# Designing a minibinder for a DUF3887 domain

The target is a DUF3887 domain-containing protein from the FCB group.

Target sequence: MKQTIFLLSLFLLSIAGFSQTDCDSIPEKFFQIFEQKGSDAAIDYIYSTNKFIQANIQASLKVKTELKKIALLVGQYHGHELINKKNISKSYVQLYYLAKFDRQPLKFIFVLYKPDKIWQLQKLKFDDKVAIGFKEE

Starting binder: SFEDLSPPAKSLVRRFLALFDDNGARLDASVELDAAKADPDSENGGVTVKIGIIINDGSEVSEDVRREFNRLLDELTAELQ

In silico complex, binder last:
């Protein structure tokens, strides 16, 4: 009887653990999908993290088209590196990534927000201004 | 990837890269999605885009080079759709 109650408690804790998403996992999964399935699938993933924007098909198509063009002009992807993490609060975080390509890197900025229990994308920016991180905006 | 592109799209990418190499230039790009500015009915949906060309040594881009860059960019956009 005691062992049965304990095992049920461990099972419930395991289920609760799987329902949480760490904020760092969102950019890491974005880049994994980018490498394995391409830029369009990565943009679909990032839009899916925020229920308030996921239905904006025209905006997502614009971002997909622009990232695809940029990626073609900078060459093959060779991975990513975290540049900086800014914890504005426990629930609002800015993550800066270097994405490595043949001809030049790209900088990706993920702004993430946790209104309750789940992190969501608030802003995504990508540009070629990697060195500007040492200067003001 | 480049290898999966149509022959016209491959040609456009090669012409872009030649334009960069011939002028000592690189891509000057910025794309931003802001969920706070996203509206299902809005024209840009919270998306801001700048794609251009910049000379590596900081000199100004000639009008002819800028025009060719923008023309190639429009053609590549059409080929990817």
């Amino acid at each position: 009887m005691k062992q049965t109650i304990f095992l049920l408690s461990l099972f419930l804790l395991s289920i609760a653990g799987f329902s949480q998403t760490d904020c760092d996992s969102i950019p890491e999964k974005f880049f994994q999908i980018f490498e394995q399935k391409g830029s369009d699938a990565a943009i679909d993933y990032i839009y899916s993290t925020n229920k308030f924007i996921q239905a904006n098909i025209q905006a997502s198509l614009k971002v997909k088209t622009e990232l695809k063009k940029i990626a073609l002009l900078v060459g093959q992807y060779h991975g990513h590196e975290l540049i900086n993490k800014k914890n504005i609060s426990k629930s609002y975080v800015q993550l800066y990534y270097l994405a490595k390509f043949d001809r030049q890197p790209l900088k990706f900025i993920f702004v993430l927000y946790k209104p309750d229990k789940i992190w969501q994308l608030q802003k995504l920016k990508f540009d070629d201004k990697v060195a500007i991180g040492f200067k003001e905006e | 990837s480049f290898e999966d592109l149509s022959p016209p799209a491959k040609s456009l990418v090669r012409r872009f890269l030649a334009l960069f190499d011939d002028n000592g230039a690189r891509l000057d790009a910025s794309v931003e999605l802001d969920a706070a500015k996203a509206d299902p009915d809005s024209e840009n949906g919270g998306v801001t885009v700048k794609i251009g060309i910049i000379i590596n040594d900081g000199s100004e881009v000639s009008e002819d080079v800028r025009r060719e860059f923008n023309r190639l960019l429009d053609e590549l956009t059409a080929e990817l759709q």

All structures and binding effects described here are computed predictions, not measurements.

## The first strand and its neighboring loops

Problem: What happens when the binder's aspartate 34 goes to tryptophan and alanine 35 to glutamine?

Solution: Predicted binding is weaker, so the starting design remains the incumbent, the best so far and the base for the next round. Trp34 still rests against target Lys123 but cannot form aspartate's salt bridge. Gln35 adds a hydrogen bond to target Asn50 and contact with Phe52 and Ile53, apparently without compensating.

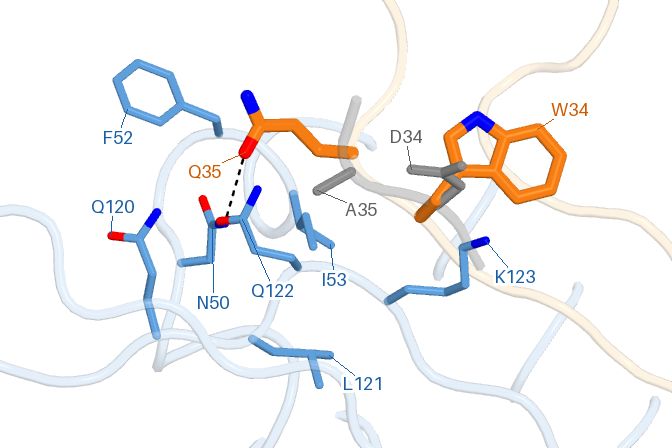
Aspartate 34 to tryptophan and alanine 35 to glutamine near target Asn50, Ile53 and Lys123, with old side chains gray, new ones orange and target residues blue. Each close-up shows one of several predicted models, with close polar atoms joined by dashes; the description keeps to bonds found in a majority of the models.

Problem: How does the binder fare with phenylalanine 2 to tyrosine and valine 31 to asparagine?

Solution: It scores far below the incumbent. Position 2 only grazes target Leu72 either way. Asn31 keeps valine's backbone hydrogen bond and packing with target Phe126 but loses contact with Glu66. A polar amide probably suits this aromatic neighbor poorly, and asparagine favors strands less than valine does.

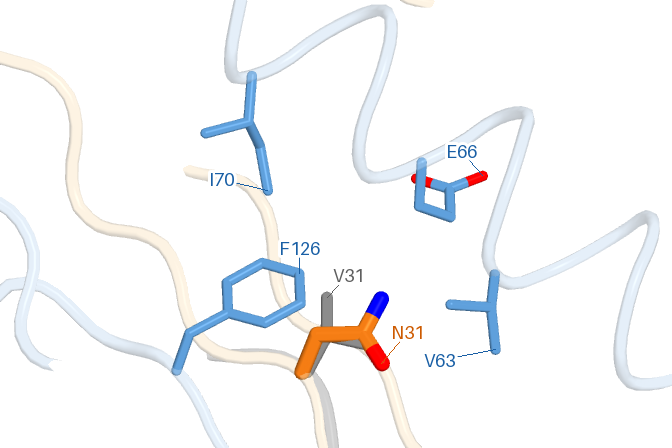
Valine 31 to asparagine, with target Val63, Glu66, Ile70 and Phe126.

Problem: What follows from leucine 27 to phenylalanine with alanine 35 to methionine?

Solution: Predicted affinity is much lower. Phe27 keeps leucine's contacts with Ile70 and Leu73 on the target's helix and adds Val74, while Met35 adds target Ile53. These gains do not explain the decline.

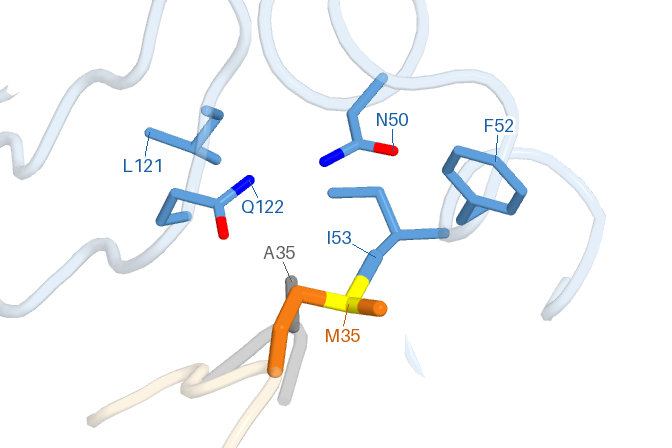
Alanine 35 to methionine, beside target Phe52, Ile53 and Gln122.

Problem: What is the effect of aspartate 34 to glutamine and alanine 36 to lysine?

Solution: The modelled interaction gets far weaker, and the binder cannot be placed reliably. Ala36 hardly met target Gln122, but Asp34 paired with target Lys123. Removing that acid and adding a positive charge nearby may both hurt.

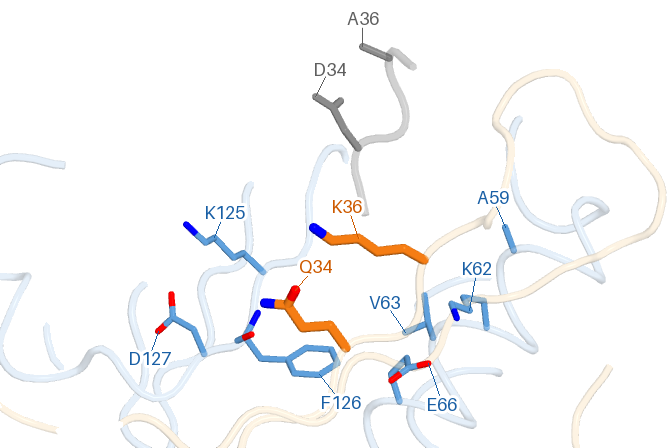
Aspartate 34 to glutamine and alanine 36 to lysine, overlaid on the earlier design's pose, with target Lys62, Glu66, Lys125 and Phe126.

Problem: How do leucine 27 to glutamine and alanine 36 to valine compare with the incumbent?

Solution: The pair is computed to be highly unfavorable, leaving the binding geometry uncertain. Leu27 covered the target's hydrophobic Ile70 and Leu73, a job for which a polar amide seems ill suited. Val36 may also contribute.

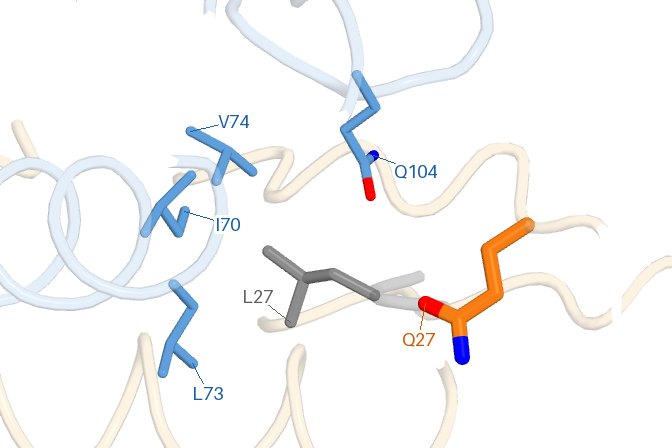
Leucine 27 to glutamine, superimposed on the earlier design's pose, near target Ile70, Leu73 and Val74.

Problem: And what of leucine 27 to serine with serine 30 to tryptophan?

Solution: Predicted binding is much weaker, again with no trustworthy arrangement of the chains. Small, polar Ser27 would probably leave the same hydrophobic patch uncovered. Trp30 adds bulk where serine only skimmed target Lys125, Phe126 and Asp127.

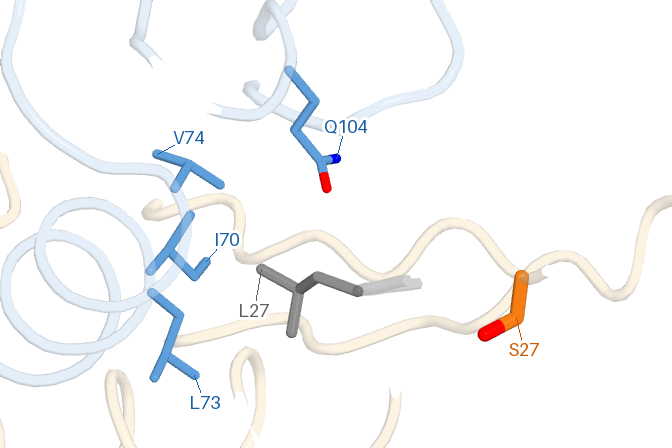
Leucine 27 to serine, placed in the earlier design's pose, with target Ile70, Leu73 and Gln104.

## The second strand and the surrounding contacts

Problem: What comes of alanine 29 to histidine and isoleucine 51 to arginine?

Solution: This variant scores below the incumbent. His29 gains a hydrogen bond to target Glu66 but loses alanine's backbone-to-backbone bond with Asp128 and its bond to Lys129. Arg51 gives up isoleucine's packing against target Glu66 and Ile70 and brings a positive charge near Lys69. Disturbed strand pairing and repulsion are both plausible costs.

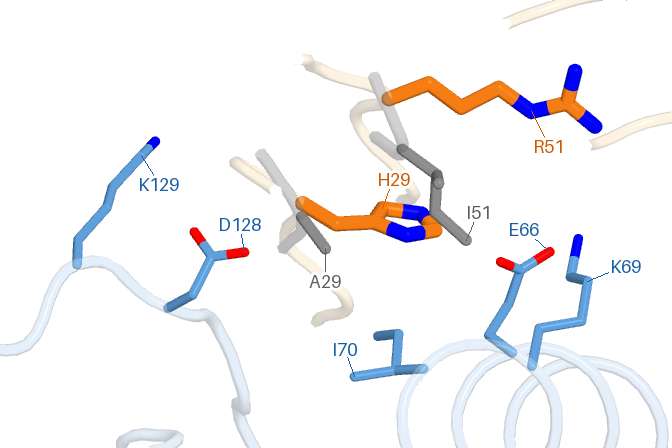
Alanine 29 to histidine and isoleucine 51 to arginine, among target Glu66, Lys69, Ile70 and Asp128.

Problem: How does the design respond to leucine 5 to glutamate and glycine 45 to asparagine?

Solution: Predicted affinity is higher, and both mutations enter the new incumbent. Glu5 lies against target Leu72, as leucine did. Gly45 scarcely reached the target, whereas the Asn45 amide hydrogen-bonds to target Asn56 and the residue packs against Ala59. That makes Asn45 the likelier contributor, although it is not tested alone.

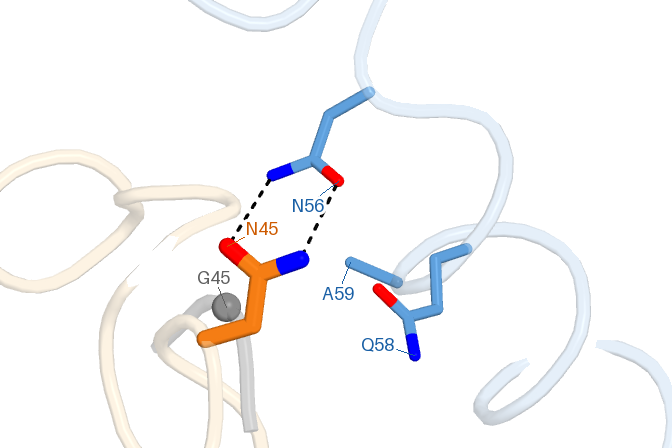
Glycine 45 to asparagine, next to target Asn56, Gln58 and Ala59.

## Along the paired strands

Problem: Where do glutamate 5 to proline and leucine 33 to phenylalanine leave the design?

Solution: It scores about level with the incumbent, which stays. Pro5 maintains contact with target Leu72. Phe33 retains the backbone bond to target Leu124 and packing with Tyr47 and Leu121, while trading packing against Val63 and Leu124 for Ile53 and Ala59. One set of hydrophobic contacts seems to serve as well as the other.

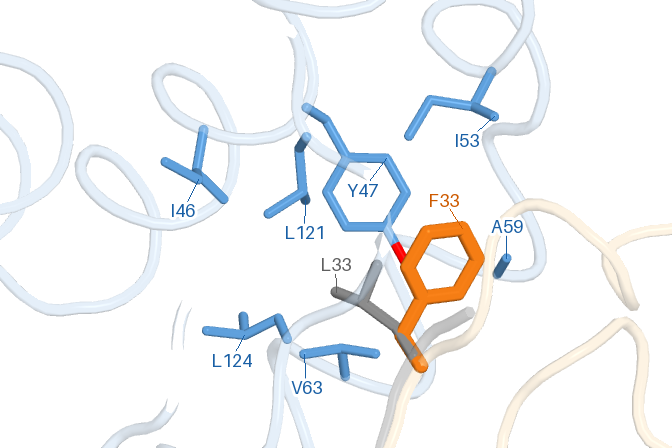
Leucine 33 to phenylalanine, amid target Tyr47, Ile53, Val63, Leu121 and Leu124.

Problem: What do phenylalanine 2 to isoleucine and serine 30 to glutamate do?

Solution: Predicted binding is essentially unchanged, and neither mutation is kept. Ile2 now packs against target Leu72, and Glu30 forms a salt bridge with target Lys125. Glu30 also lies against the target's acidic Asp127, which might offset that attraction.

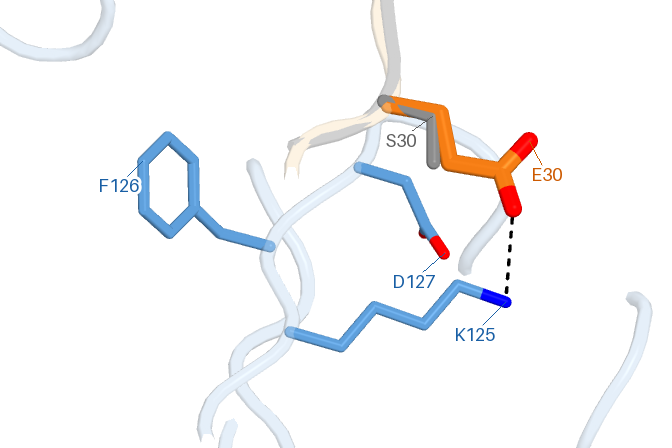
Serine 30 to glutamate, facing target Lys125, Phe126 and Asp127.

Problem: What results from serine 30 to alanine and alanine 35 to arginine?

Solution: The modelled interaction gets weaker. Position 30 stays peripheral. Arg35 adds contact with target Phe52, but binder Leu33 exchanges its packing against target Val63 and Leu124 for Ile53. Every larger residue tried at 35 accompanies a decline, suggesting that a small one fits this loop best.

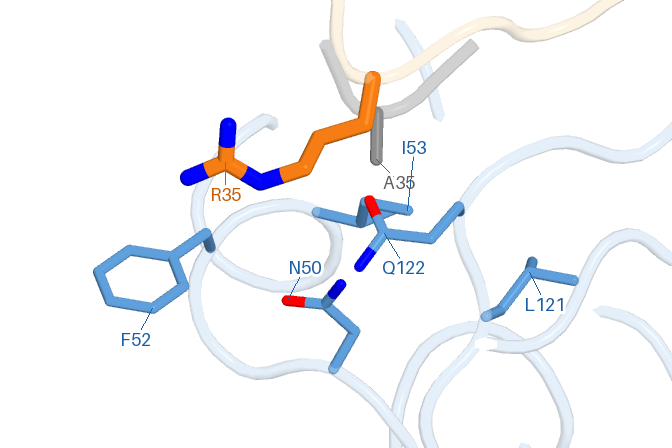
Alanine 35 to arginine, close to target Phe52, Ile53 and Gln122.

Problem: How does serine 30 to glycine with glutamate 32 to serine turn out?

Solution: The combination is computed to be unfavorable. Ser32 still touches target Lys125 but loses glutamate's salt bridge to Lys123, and binder Asp34 loses its bridge to that lysine too. The missing charge pairing is a likely cause, and flexible Gly30 may loosen the strand.

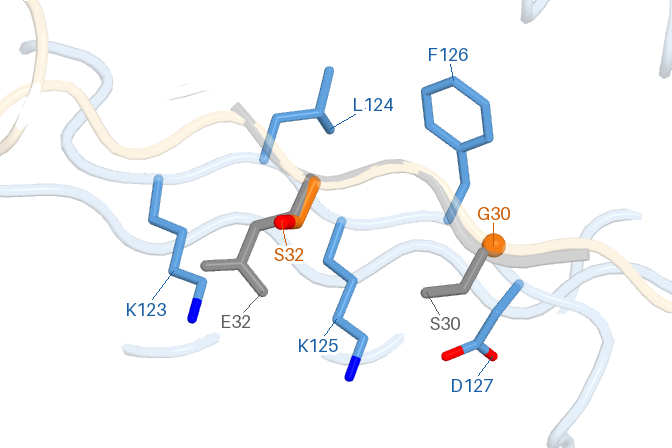
Serine 30 to glycine and glutamate 32 to serine, opposite target Lys123, Lys125 and Asp127.

Problem: What is the outcome of leucine 27 to methionine and leucine 33 to alanine?

Solution: Predicted affinity is about the same, so the incumbent stands. Met27, hydrophobic and close to leucine in size, still covers target Ile70 and Leu73, and gains a backbone hydrogen bond with Gln104. Ala33 sheds all of leucine's packing but keeps the backbone bond to target Leu124, which suggests that the packing is dispensable.

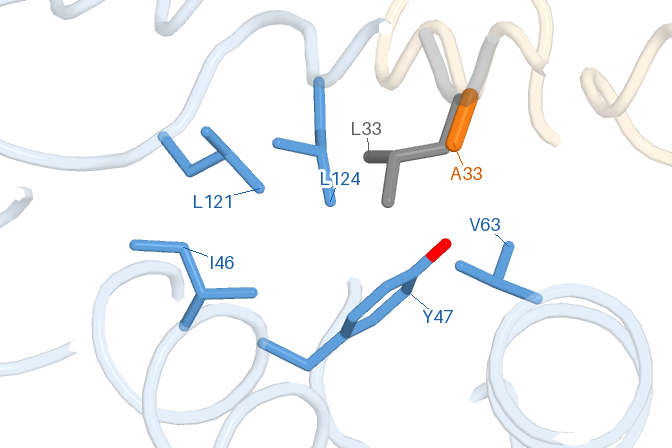
Leucine 33 to alanine, with target Tyr47, Val63, Leu121 and Leu124.

## The second helix and the first strand

Problem: How do aspartate 28 to asparagine and leucine 76 to phenylalanine affect the design?

Solution: It scores far below the incumbent. Asn28 removes a like-charge encounter with target Asp128 and turns the salt bridge with Lys129 into a hydrogen bond. Phe76 spreads from target Lys69 onto Lys68 and Leu72, while binder Leu80 loses Lys69 and Leu72, and binder Glu5 also loses Leu72. The ring may be displacing its neighbors.

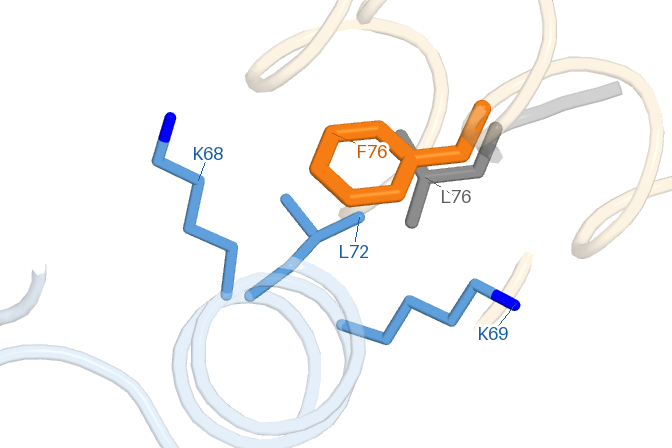
Leucine 76 to phenylalanine, against target Lys68, Lys69 and Leu72.

Problem: What happens with leucine 33 to asparagine and leucine 76 to arginine?

Solution: Predicted binding is far weaker, and no dependable complex emerges. Asn33 would put an amide into a hydrophobic hollow, perhaps costlier than leaving it empty with alanine. Arg76 would bring a positive charge to where leucine packed against target Lys69.

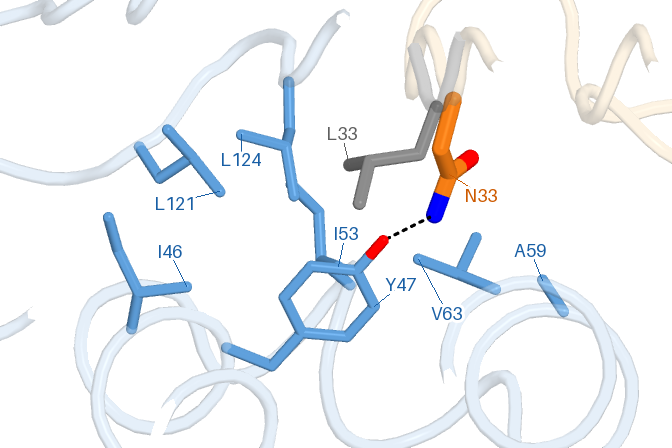
Leucine 33 to asparagine, with target Tyr47, Val63 and Leu124.

Problem: What follows when leucine 27 and leucine 76 both go to alanine?

Solution: The modelled interaction gets much weaker. Ala27 keeps target Leu73 and gains a backbone bond with Gln104, but loses Ile70. Ala76 no longer packs against target Lys69. Binder Glu5 and Val13 also lose target Leu72, and binder Phe16 loses target Leu73. The shorter side chains appear to loosen the fit along the target's helix.

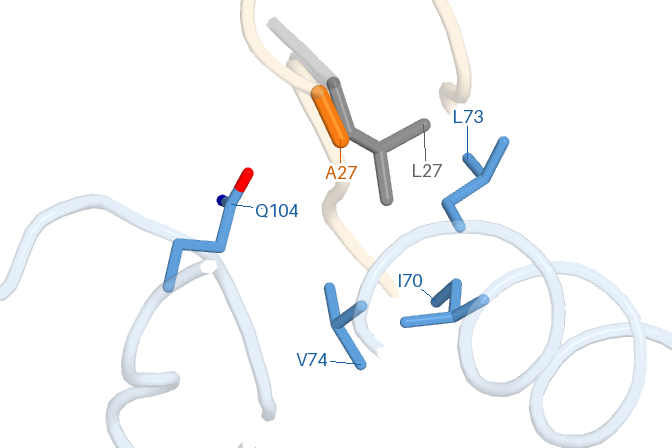
Leucine 27 to alanine, near target Ile70, Leu73 and Val74.

Problem: How does aspartate 28 to lysine with leucine 33 to alanine compare?

Solution: Predicted binding is stronger, and this variant becomes the incumbent. Lys28 only brushes target Asp128, but removes the like-charge encounter there while giving up the Lys129 salt bridge. Ala33 again keeps just its backbone bond, and binder Leu27 gains target Val74. Since Ala33 earlier accompanied no change, the charge reversal may be responsible, though no round isolates it. Asn28 also removed the acid, but Phe76 could have masked any benefit.

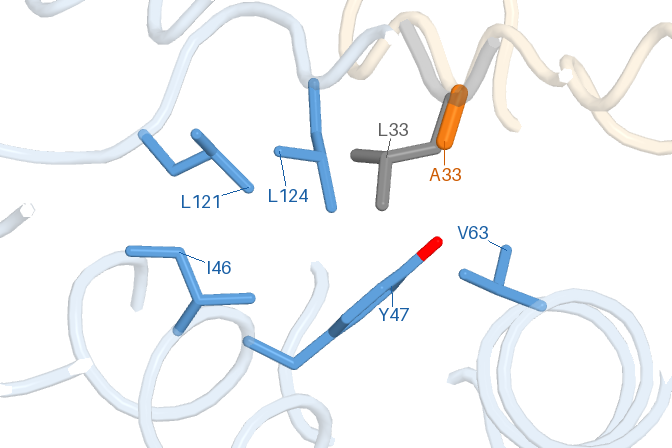
Leucine 33 to alanine, beside target Tyr47, Val63, Leu121 and Leu124.

## The whole interface

The best design combines leucine 5 to glutamate, aspartate 28 to lysine, leucine 33 to alanine and glycine 45 to asparagine. It scores far above the start, with a confidently predicted interface.

Final binder: SFEDESPPAKSLVRRFLALFDDNGARLKASVEADAAKADPDSENNGVTVKIGIIINDGSEVSEDVRREFNRLLDELTAELQ

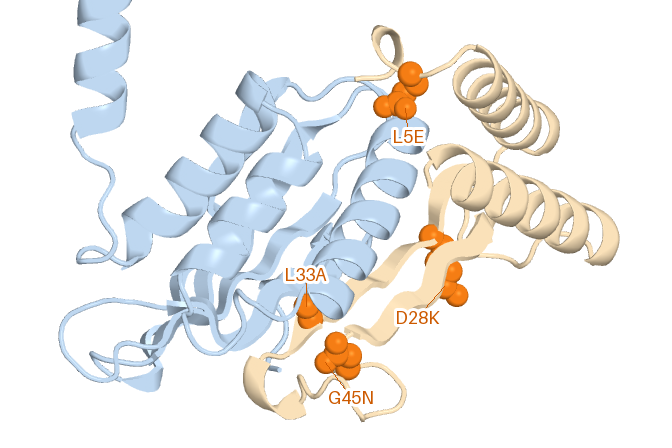
The final complex, with the target pale blue, the binder pale orange and side chains that differ from the start as orange spheres.

The predictions favor a binder strand whose backbone pairs through positions 29, 31, 33 and 35 with target Asp128, Phe126, Leu124 and Gln122. They favor alanine at 29 and 35, valine at 31 and a nonpolar residue at 33, where even alanine suffices. Acids at 32 and 34 complement target Lys123, while Arg26 and Lys28 supply positive charge near target Asp128. Binder Asp21 pairs with target Arg103.

Against the target's helix, the favored binder residues are leucine or methionine at 27, isoleucine at 51 and leucine at 76, supported by Val47, Val49 and Leu80. Asn45 offers a hydrogen bond to target Asn56.

Because the mutations come in pairs, each preference is an inference. The predictions argue against polar residues at 27, 31 or 33, markedly larger or smaller side chains at 27 or 76, bulk at 35, positive charge beside target Lys69, and removing the acids that face target Lys123.